# Point mutations in an antibody Fv against pyridoxamine 5'-phosphate oxidase

The target was pyridoxamine 5'-phosphate oxidase from Mycolicibacterium: MPTMSAEQRMSFLAEARVGVLAVEWADRAPLSVPVWYDYEPGGDVLVWTYSNSVKDKLIRAAGRFSLTVQQDTLPYRFVTVQGPVITTEPGDRDRVHKIASRYLSEEGARVYAEKEYEPESVSIFMRPERWLSGVFLEDEIYR

The starting antibody Fv was: VH: DVQLQESGPSLVKPSQTLSLTCSVTGDSMFSNRWSWIRKFPGNRLEYMGFVSDDESTDYNPSLKSRISITRDTSKNQYYLDLNSVTTEDTATYYCANGKFDYWGQGTLVTVSA VL: DIVLTQSPATLSVTPGNSVSLSCRASQSVGDYLHWYQQKSHESPRLLIKYAKKSESGIPSRFSGSGSGTDFTLSINSVETEDFGMYFCQQRLKTPYTFGGGTKLEIK

Predicted complex (target, then binder):
């Protein structure tokens, strides 16, 4: 399976795709859940969650997480990044709005931030240190 | 729009467990927390707690040893269990969403021998 | 716990006049202060969120002001349907707490 170049995988991760966050869980299968995130090439992955959510507790306990994004139409593509949490900051309504605007219309993002934001929440920054990527079934014959 | 409705017994004996159900219908896309609130005689409102879509909970410390809030996603319902009730738990019980912009109609629960 | 103290406990007003209801927090809640109306035999109704923002469908005669610890709900030109209980609520920090309420009644 061909891999992506550094530029290709960063560009793919920067697209507003729903990611799957994975984090270790003692004595259970890892948590694996869909998330919205923010990322710019060369930067850190930002996710937001409520304080004391399952995501928050497990990420704090592990100090790290994995994020996968994919294209589930031909040609299939994915990028996975893994790395440590480098900082955790209090929740920020403007950041929640910015994240939401990647996935929703401007009006939808504004409503989402108003309806969903809670001050007892956290912004979690993960530094991508390990990258996996793949492109699969690229030949036109498969379409 | 979300609609919430409480159901359960109106009379509970002291030392028993009060169990209530909140049924959720309609568009719930903007709420990921489901709360219980009660109103005592004399118009005092008390936040009891919430359960989130990921099943994490927050409970008022005044109730922490007696309260449990759970959900059943297959039925679009969430539940309140309050253990070891006394007459001081007599109140109207409401369910509400996380932003408290949608409330059920309330159900009066009387704790009496 | 963050204690919210509402005053006055009862406010008698003639329809057409304006009133202000006070809510004071025991510590700063920023703008995470919300106002509710509850009429007899009804559930609470959200009026003002984040101290100053009107909820959709709320008449413009209702307005909120303040930040930090001192908050005011103002009703300009009270109408007969406005009588009932008014509660403030903080949602900065769990456990969320409510004020003791102000009863608005006809004079």
């Amino acid at each position: 399976m061909p891999t992506m170049s550094a530029e290709q995988r960063m560009s793919f991760l920067a697209e507003a795709r729903v990611g799957v966050l994975a984090v270790e869980w003692a004595d259970r299968a890892p948590l694996s859940v869909p998330v919205w995130y923010d990322y710019e090439p060369g930067g850190d992955v930002l996710v937001w969650t409520y304080s004391n959510s399952v995501k928050d507790k497990l990420i704090r306990a592990a100090g790290r997480f994995s994020l996968t994004v994919q294209q589930d139409t031909l040609p299939y593509r994915f990028v996975t990044v893994q790395g440590p949490v480098i900082t955790t900051e209090p929740g920020d309504r403007d950041r929640v709005h910015k994240i939401a605007s990647r996935y929703l219309s401007e009006e939808g993002a504004r409503v989402y931030a108003e309806k969903e934001y809670e001050p007892e929440s956290v912004s979690i920054f993960m530094r991508p240190e390990r990258w996996l990527s793949g492109v699969f079934l690229e030949d036109e014959i498969y379409r | 729009d979300v609609q919430l409705q409480e159901s359960g017994p109106s009379l509970v004996k002291p030392s028993q467990t009060l169990s209530l159900t909140c049924s959720v219908t309609g568009d719930s896309m903007f709420s990921n927390r489901w709360s219980w609130i009660r109103k005592f005689p004399g118009n005092r409102l008390e936040y009891m707690g919430f359960v989130s879509d990921d099943e994490s909970t927050d409970y008022n410390p005044s109730l922490k040893s007696r309260i449990s809030i759970t959900r059943d996603t297959s039925k679009n319902q969430y539940y309140l269990d309050l253990n070891s009730v006394t007459t001081e738990d007599t109140a109207t019980y409401y369910c509400a969403n996380g932003k408290f912009d949608y409330w059920g109609q309330g159900t009066l629960v009387t704790v009496s021998a | 716990d963050i204690v919210l103290t509402q005053s006055p406990a009862t406010l008698s007003v003639t329809p057409g006049n304006s009133v202000s209801l006070s809510c004071r927090a025991s510590q700063s809640v920023g703008d995470y202060l919300h106002w509710y109306q509850q009429k007899s035999h009804e559930s609470p109704r959200l009026l003002i969120k984040y101290a100053k923002k009107s909820e959709s469908g709320i008449p413009s005669r209702f307005s909120g002001s303040g930040s930090g610890t001192d908050f005011t709900l103002s009703i300009n030109s009270v109408e007969t349907e406005d009588f009932g209980m008014y509660f403030c609520q903080q949602r900065l920090k769990t456990p969320y707490t409510f004020g003791g309420g102000t009863k608005l009644e006809i004079k």

The site centred on an acidic stretch of the target, Glu114 to Glu120, running from a helix into a loop, with Tyr50, Ser53 and Val54 nearby. Numbering is sequential along each chain. All structures and outcomes here came from a computational model and remain unverified by experiment.

## Heavy-chain D58Y

Heavy-chain Asp58, in CDR-H2, had no persistent contact with the target. In this binder, D58Y was predicted to boost binding, and the mutant became the running best. The tyrosine made no persistent contact either, so the contacts did not explain the gain.

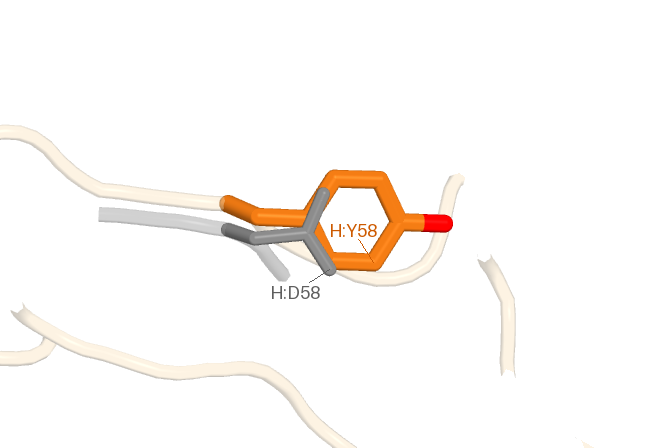
Heavy-chain D58Y, with the old side chain gray and the new one orange; target residues, blue in the close-ups, are too distant to appear here. Dashes in these pictures mark polar contacts in a single prediction; the discussion ignores those that don't recur across predictions.

## Light-chain Y32G

Light-chain Tyr32, in CDR-L1, lay against target Tyr117 and Pro119. In the presence of Y32G, predicted binding appeared greatly diminished, and the tyrosine was kept. The mutant could not be placed reliably on the target. Aromatic rings pack well against proline and other rings, and glycine probably left that surface unsupported.

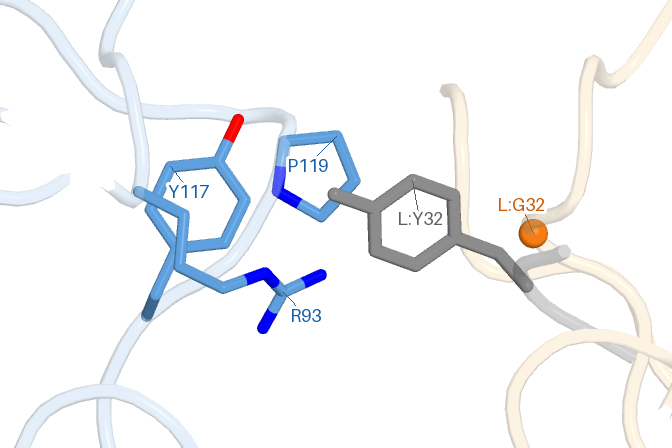
Light-chain Y32G with target Arg93, Tyr117 and Pro119.

## Light-chain Y50G

Light-chain Tyr50, in CDR-L2, hydrogen-bonded to the backbone of target Glu114. Y50G sharply weakened predicted affinity and was discarded. No dependable binding orientation emerged. Glycine removed both the hydroxyl and the ring that positioned it, and either loss could have mattered.

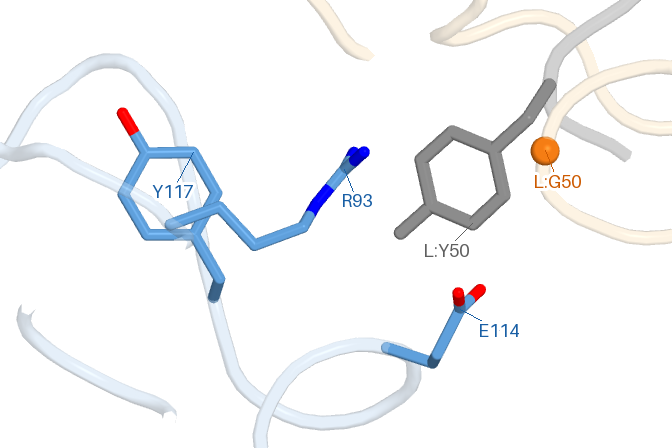
Light-chain Y50G with target Arg93, Glu114 and Tyr117.

## Heavy-chain N32V

Heavy-chain Asn32, in CDR-H1, rested against target Tyr50. N32V gave essentially no change in predicted binding, so the running best stood. Valine preserved the contact, although neighbouring heavy-chain Arg33 lost its own packing against that tyrosine. The asparagine amide apparently contributed little that a similarly sized nonpolar group could not.

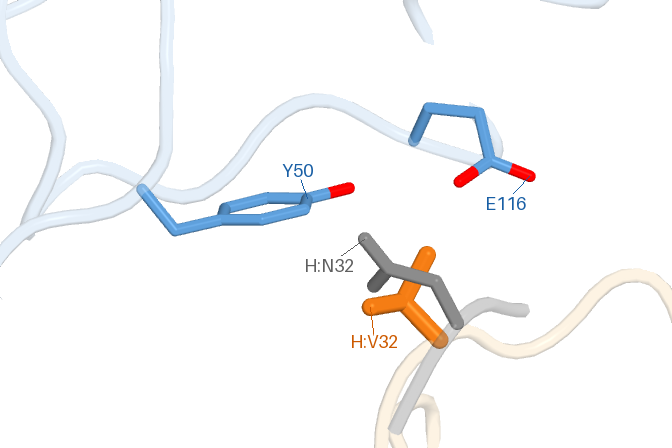
Heavy-chain N32V with target Tyr50 and Glu116.

## Heavy-chain S56E

Heavy-chain Ser56, in CDR-H2, sat against target Ser53. In this binder, S56E reduced predicted binding severely and was rejected. The model found no convincing arrangement for the complex. Glutamate may have been too long for this close approach, or unfavourable as another negative charge in an already acidic binder loop.

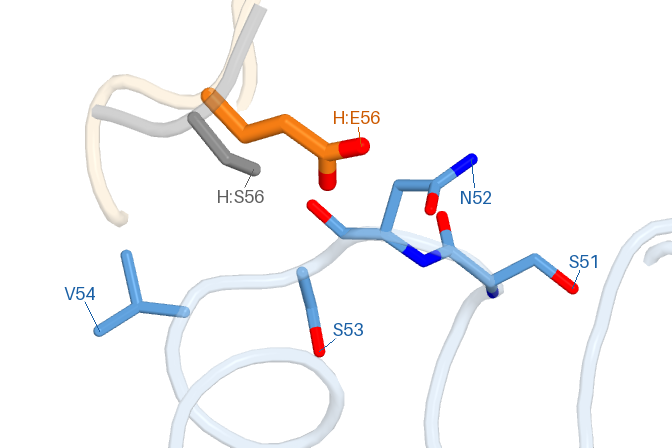
Heavy-chain S56E with target Ser51, Asn52, Ser53 and Val54.

## Heavy-chain D54N

Heavy-chain Asp54, in CDR-H2, packed against target Val54 and hydrogen-bonded to its backbone. With D54N, modelled binding appeared diminished, and aspartate was retained. Asparagine held no lasting contact, and heavy-chain Ser56 and light-chain Tyr50 also lost theirs. A carboxylate accepts a hydrogen bond from a backbone NH more strongly than a neutral amide does, which may explain why similar shape was insufficient.

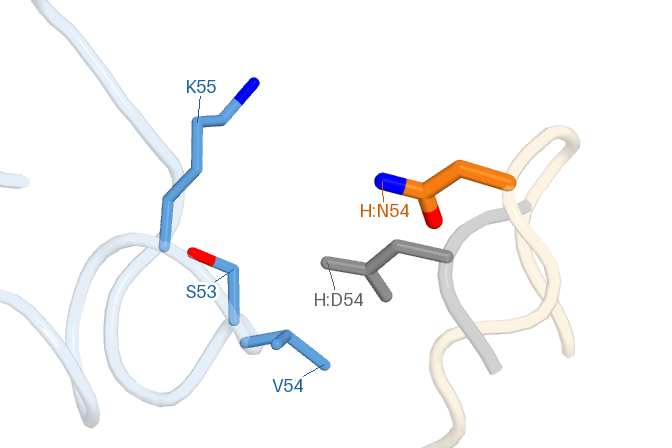
Heavy-chain D54N with target Ser53, Val54 and Lys55.

## Heavy-chain G98R

Heavy-chain Gly98, in CDR-H3, only grazed target Glu118. G98R improved predicted affinity, and this mutant became the running best. The arginine packed against target Glu116 and Glu118, formed salt bridges with both, and hydrogen-bonded to the backbone of Lys115 and Glu116. A long, positive side chain suited this acidic surface, probably outweighing the loss of a salt bridge between light-chain Lys53 and target Glu114.

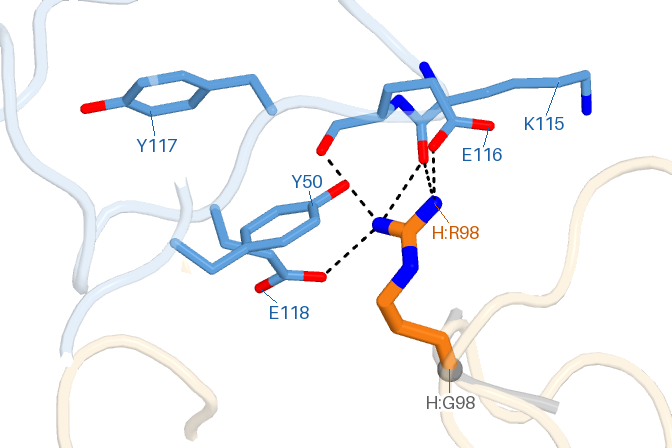
Heavy-chain G98R with target Tyr50, Lys115, Glu116, Tyr117 and Glu118.

## Heavy-chain N32G

In the running best, heavy-chain Asn32 now only brushed target Tyr50 and Glu116. N32G gave a better binder in the model and was carried forward alongside D58Y and G98R.

Glycine made no lasting contact, but its neighbours gained some. Heavy-chain Ser31 hydrogen-bonded to target Glu116, and Arg33 packed against Glu118 and formed a salt bridge with it. Heavy-chain Arg98 meanwhile gave up its backbone hydrogen bonds to the target and its packing on Glu116. Glycine may have let CDR-H1 settle in a way that asparagine and valine did not, although valine was tested before G98R.

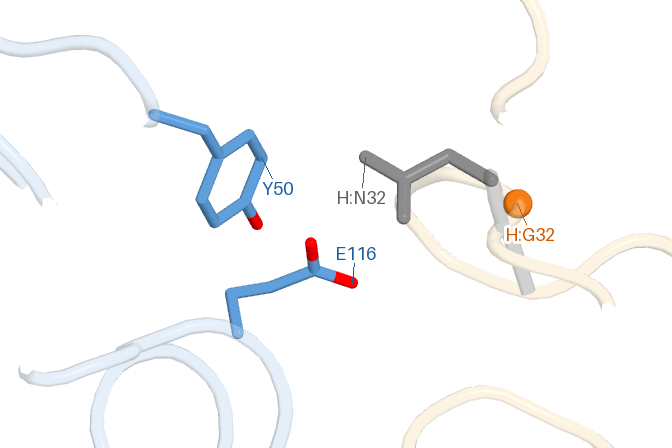
Heavy-chain N32G with target Tyr50 and Glu116.

## Heavy-chain R33N

Heavy-chain Arg33, in CDR-H1, lay against target Glu118 and formed a salt bridge with it. In this binder, R33N was predicted to reduce binding greatly, so arginine stayed. Asparagine did not engage the target, and heavy-chain Phe30 lost its packing on target Glu116. The shorter, neutral side chain probably lacked both the reach and the charge to pair with Glu118.

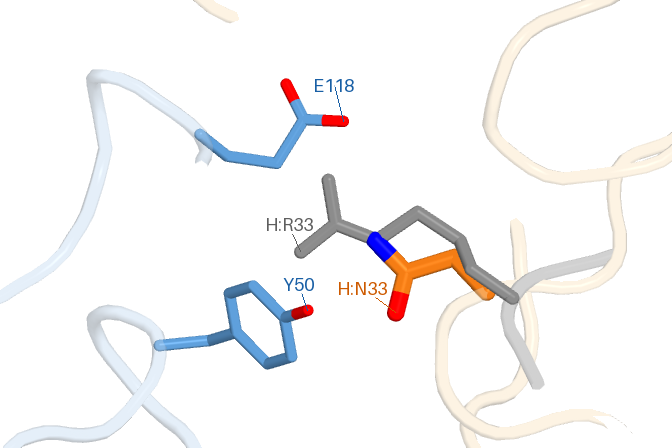
Heavy-chain R33N with target Tyr50 and Glu118.

## Light-chain Y50I

Light-chain Tyr50 still hydrogen-bonded to the backbone of target Glu114. In the presence of Y50I, computed binding appeared much diminished, and the running best was unchanged. Isoleucine only skimmed target Arg93 and Glu114. Heavy-chain Arg98 and Lys99 gained contacts, but Phe30 and Ser31 lost some. Together with the glycine result, this suggested that nonpolar bulk could not replace a flat ring bearing a hydroxyl.

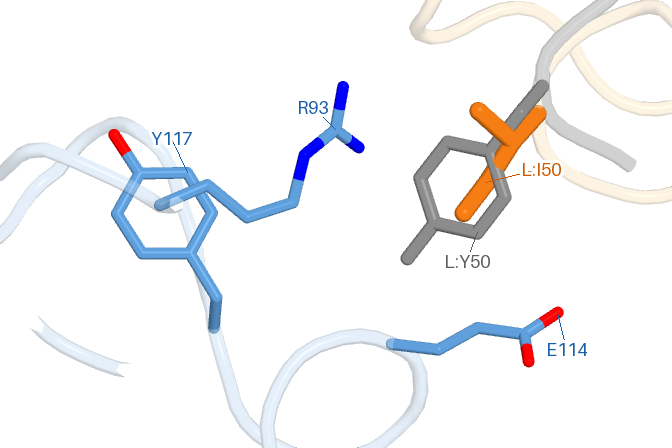
Light-chain Y50I with target Arg93, Glu114 and Tyr117.

## Light-chain R91K

Light-chain Arg91, in CDR-L3, had formed a salt bridge with target Glu118 in the starting design, but now just grazed Pro119. R91K greatly weakened predicted affinity and was dropped. Lysine did form a salt bridge with Glu118, yet heavy-chain Arg33 lost its packing there, and Phe30 lost its packing on target Tyr112 and Glu116. Lysine may have disturbed the arrangement around Glu118, showing that a new salt bridge must be weighed against changes elsewhere.

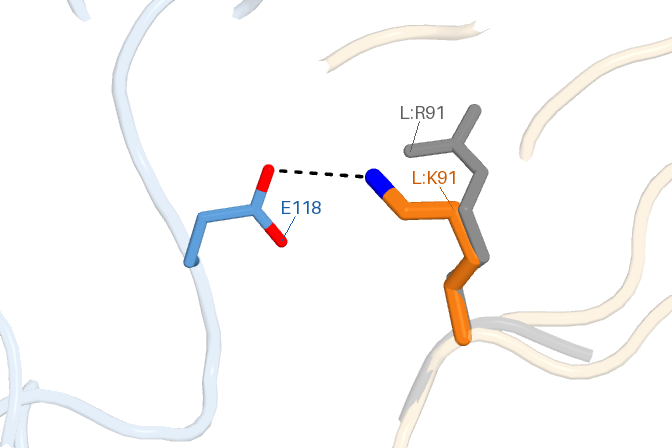
Light-chain R91K with target Glu118.

## Light-chain Y50F

Y50F removed only the hydroxyl through which light-chain Tyr50 bonded to the backbone of target Glu114. The result was a worse binder in the model, though less severely so than with glycine or isoleucine, and tyrosine was retained. Phenylalanine made only glancing contact with target Arg93 and Glu114, and heavy-chain Arg33 let go of Glu118. The series suggested that the ring and the hydroxyl each contributed.

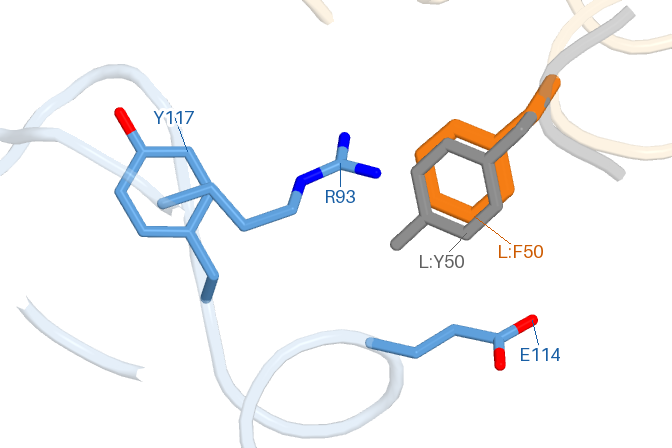
Light-chain Y50F with target Arg93, Glu114 and Tyr117.

## Light-chain T94N

Light-chain Thr94, in CDR-L3, packed against target Glu120 and hydrogen-bonded to it through both backbone and side chain. In this binder, T94N reduced predicted binding substantially and was not kept. Asparagine scarcely reached Glu120, and heavy-chain Arg33 again lost Glu118. Although both residues are polar, threonine's compact, branched side chain probably positioned its hydroxyl and backbone in a way asparagine could not.

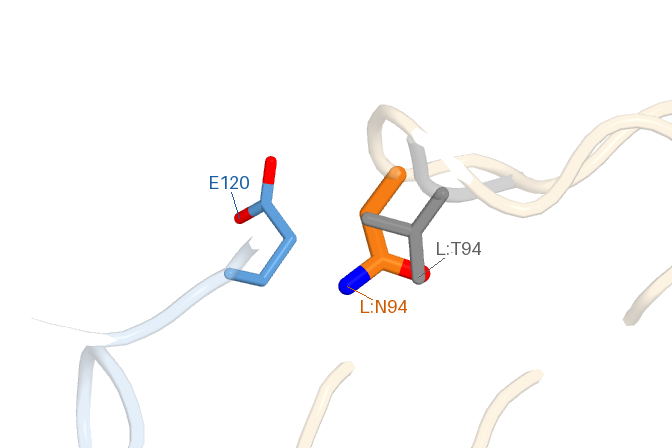
Light-chain T94N with target Glu120.

## Heavy-chain F30I

Heavy-chain Phe30, in CDR-H1, lay across target Tyr112, Lys115 and Glu116. With F30I, predicted binding appeared diminished, so phenylalanine remained. Isoleucine kept no regular contact, while heavy-chain Ser31 lost its hydrogen bond to target Glu116 and Arg33 its salt bridge to Glu118. The broad ring probably spanned this helical surface better and helped to seat the whole loop.

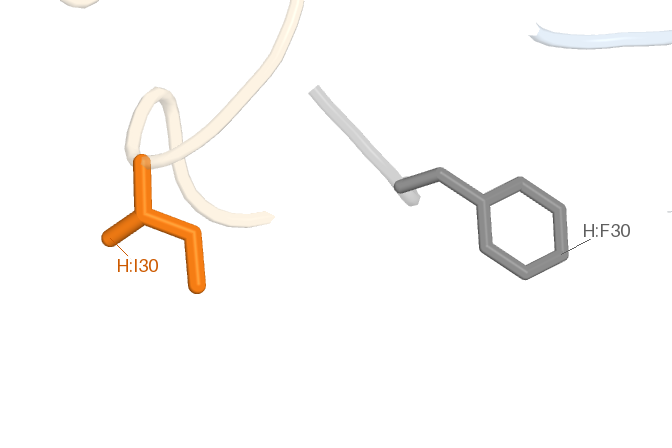
Heavy-chain F30I, with the old binder superimposed on the new pose and no target residue near enough to show.

## The resulting design

The best design carried heavy-chain N32G, D58Y and G98R. It was predicted to bind far better than the starting Fv, with a confidently modelled interface.

Its sequence was: VH: DVQLQESGPSLVKPSQTLSLTCSVTGDSMFSGRWSWIRKFPGNRLEYMGFVSDDESTYYNPSLKSRISITRDTSKNQYYLDLNSVTTEDTATYYCANRKFDYWGQGTLVTVSA VL: DIVLTQSPATLSVTPGNSVSLSCRASQSVGDYLHWYQQKSHESPRLLIKYAKKSESGIPSRFSGSGSGTDFTLSINSVETEDFGMYFCQQRLKTPYTFGGGTKLEIK

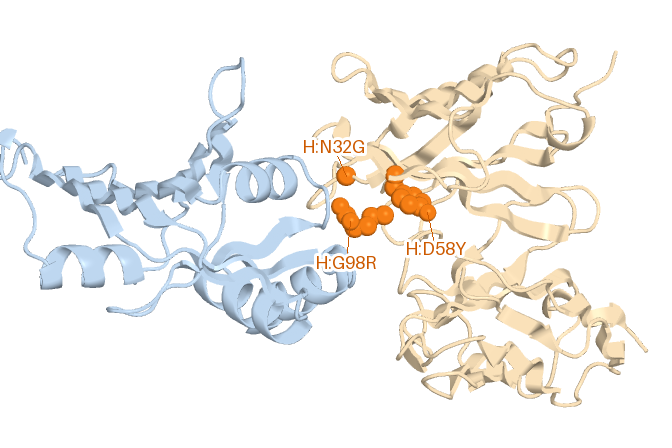
The final complex, with the target pale blue, the binder pale orange and the side chains that differ from the start as orange spheres.

## What the predictions favoured at this site

The predictions favoured long, positive side chains around target Glu118, supplied by heavy-chain Arg33, Arg98 and Lys99, although Lys99 was never varied. They also favoured aromatic rings on the neighbouring surfaces: heavy-chain Phe30 against target Tyr112, Lys115 and Glu116, and light-chain Tyr32 against Tyr117 and Pro119.

Three hydrogen-bonding positions appeared selective: light-chain Tyr50 for the backbone of target Glu114, light-chain Thr94 for Glu120, and heavy-chain Asp54 for the backbone of Val54. Without lasting contacts of their own, glycine was preferred at heavy-chain position 32 and tyrosine at 58, the latter for no evident reason.

The model argued against replacing the contacting rings with glycine or isoleucine, shortening and neutralising heavy-chain Arg33, or placing glutamate at heavy-chain position 56. Even conservative mutations, namely heavy-chain D54N and light-chain Y50F, R91K and T94N, lowered predicted binding, suggesting that this site required precise geometry as well as complementary charge.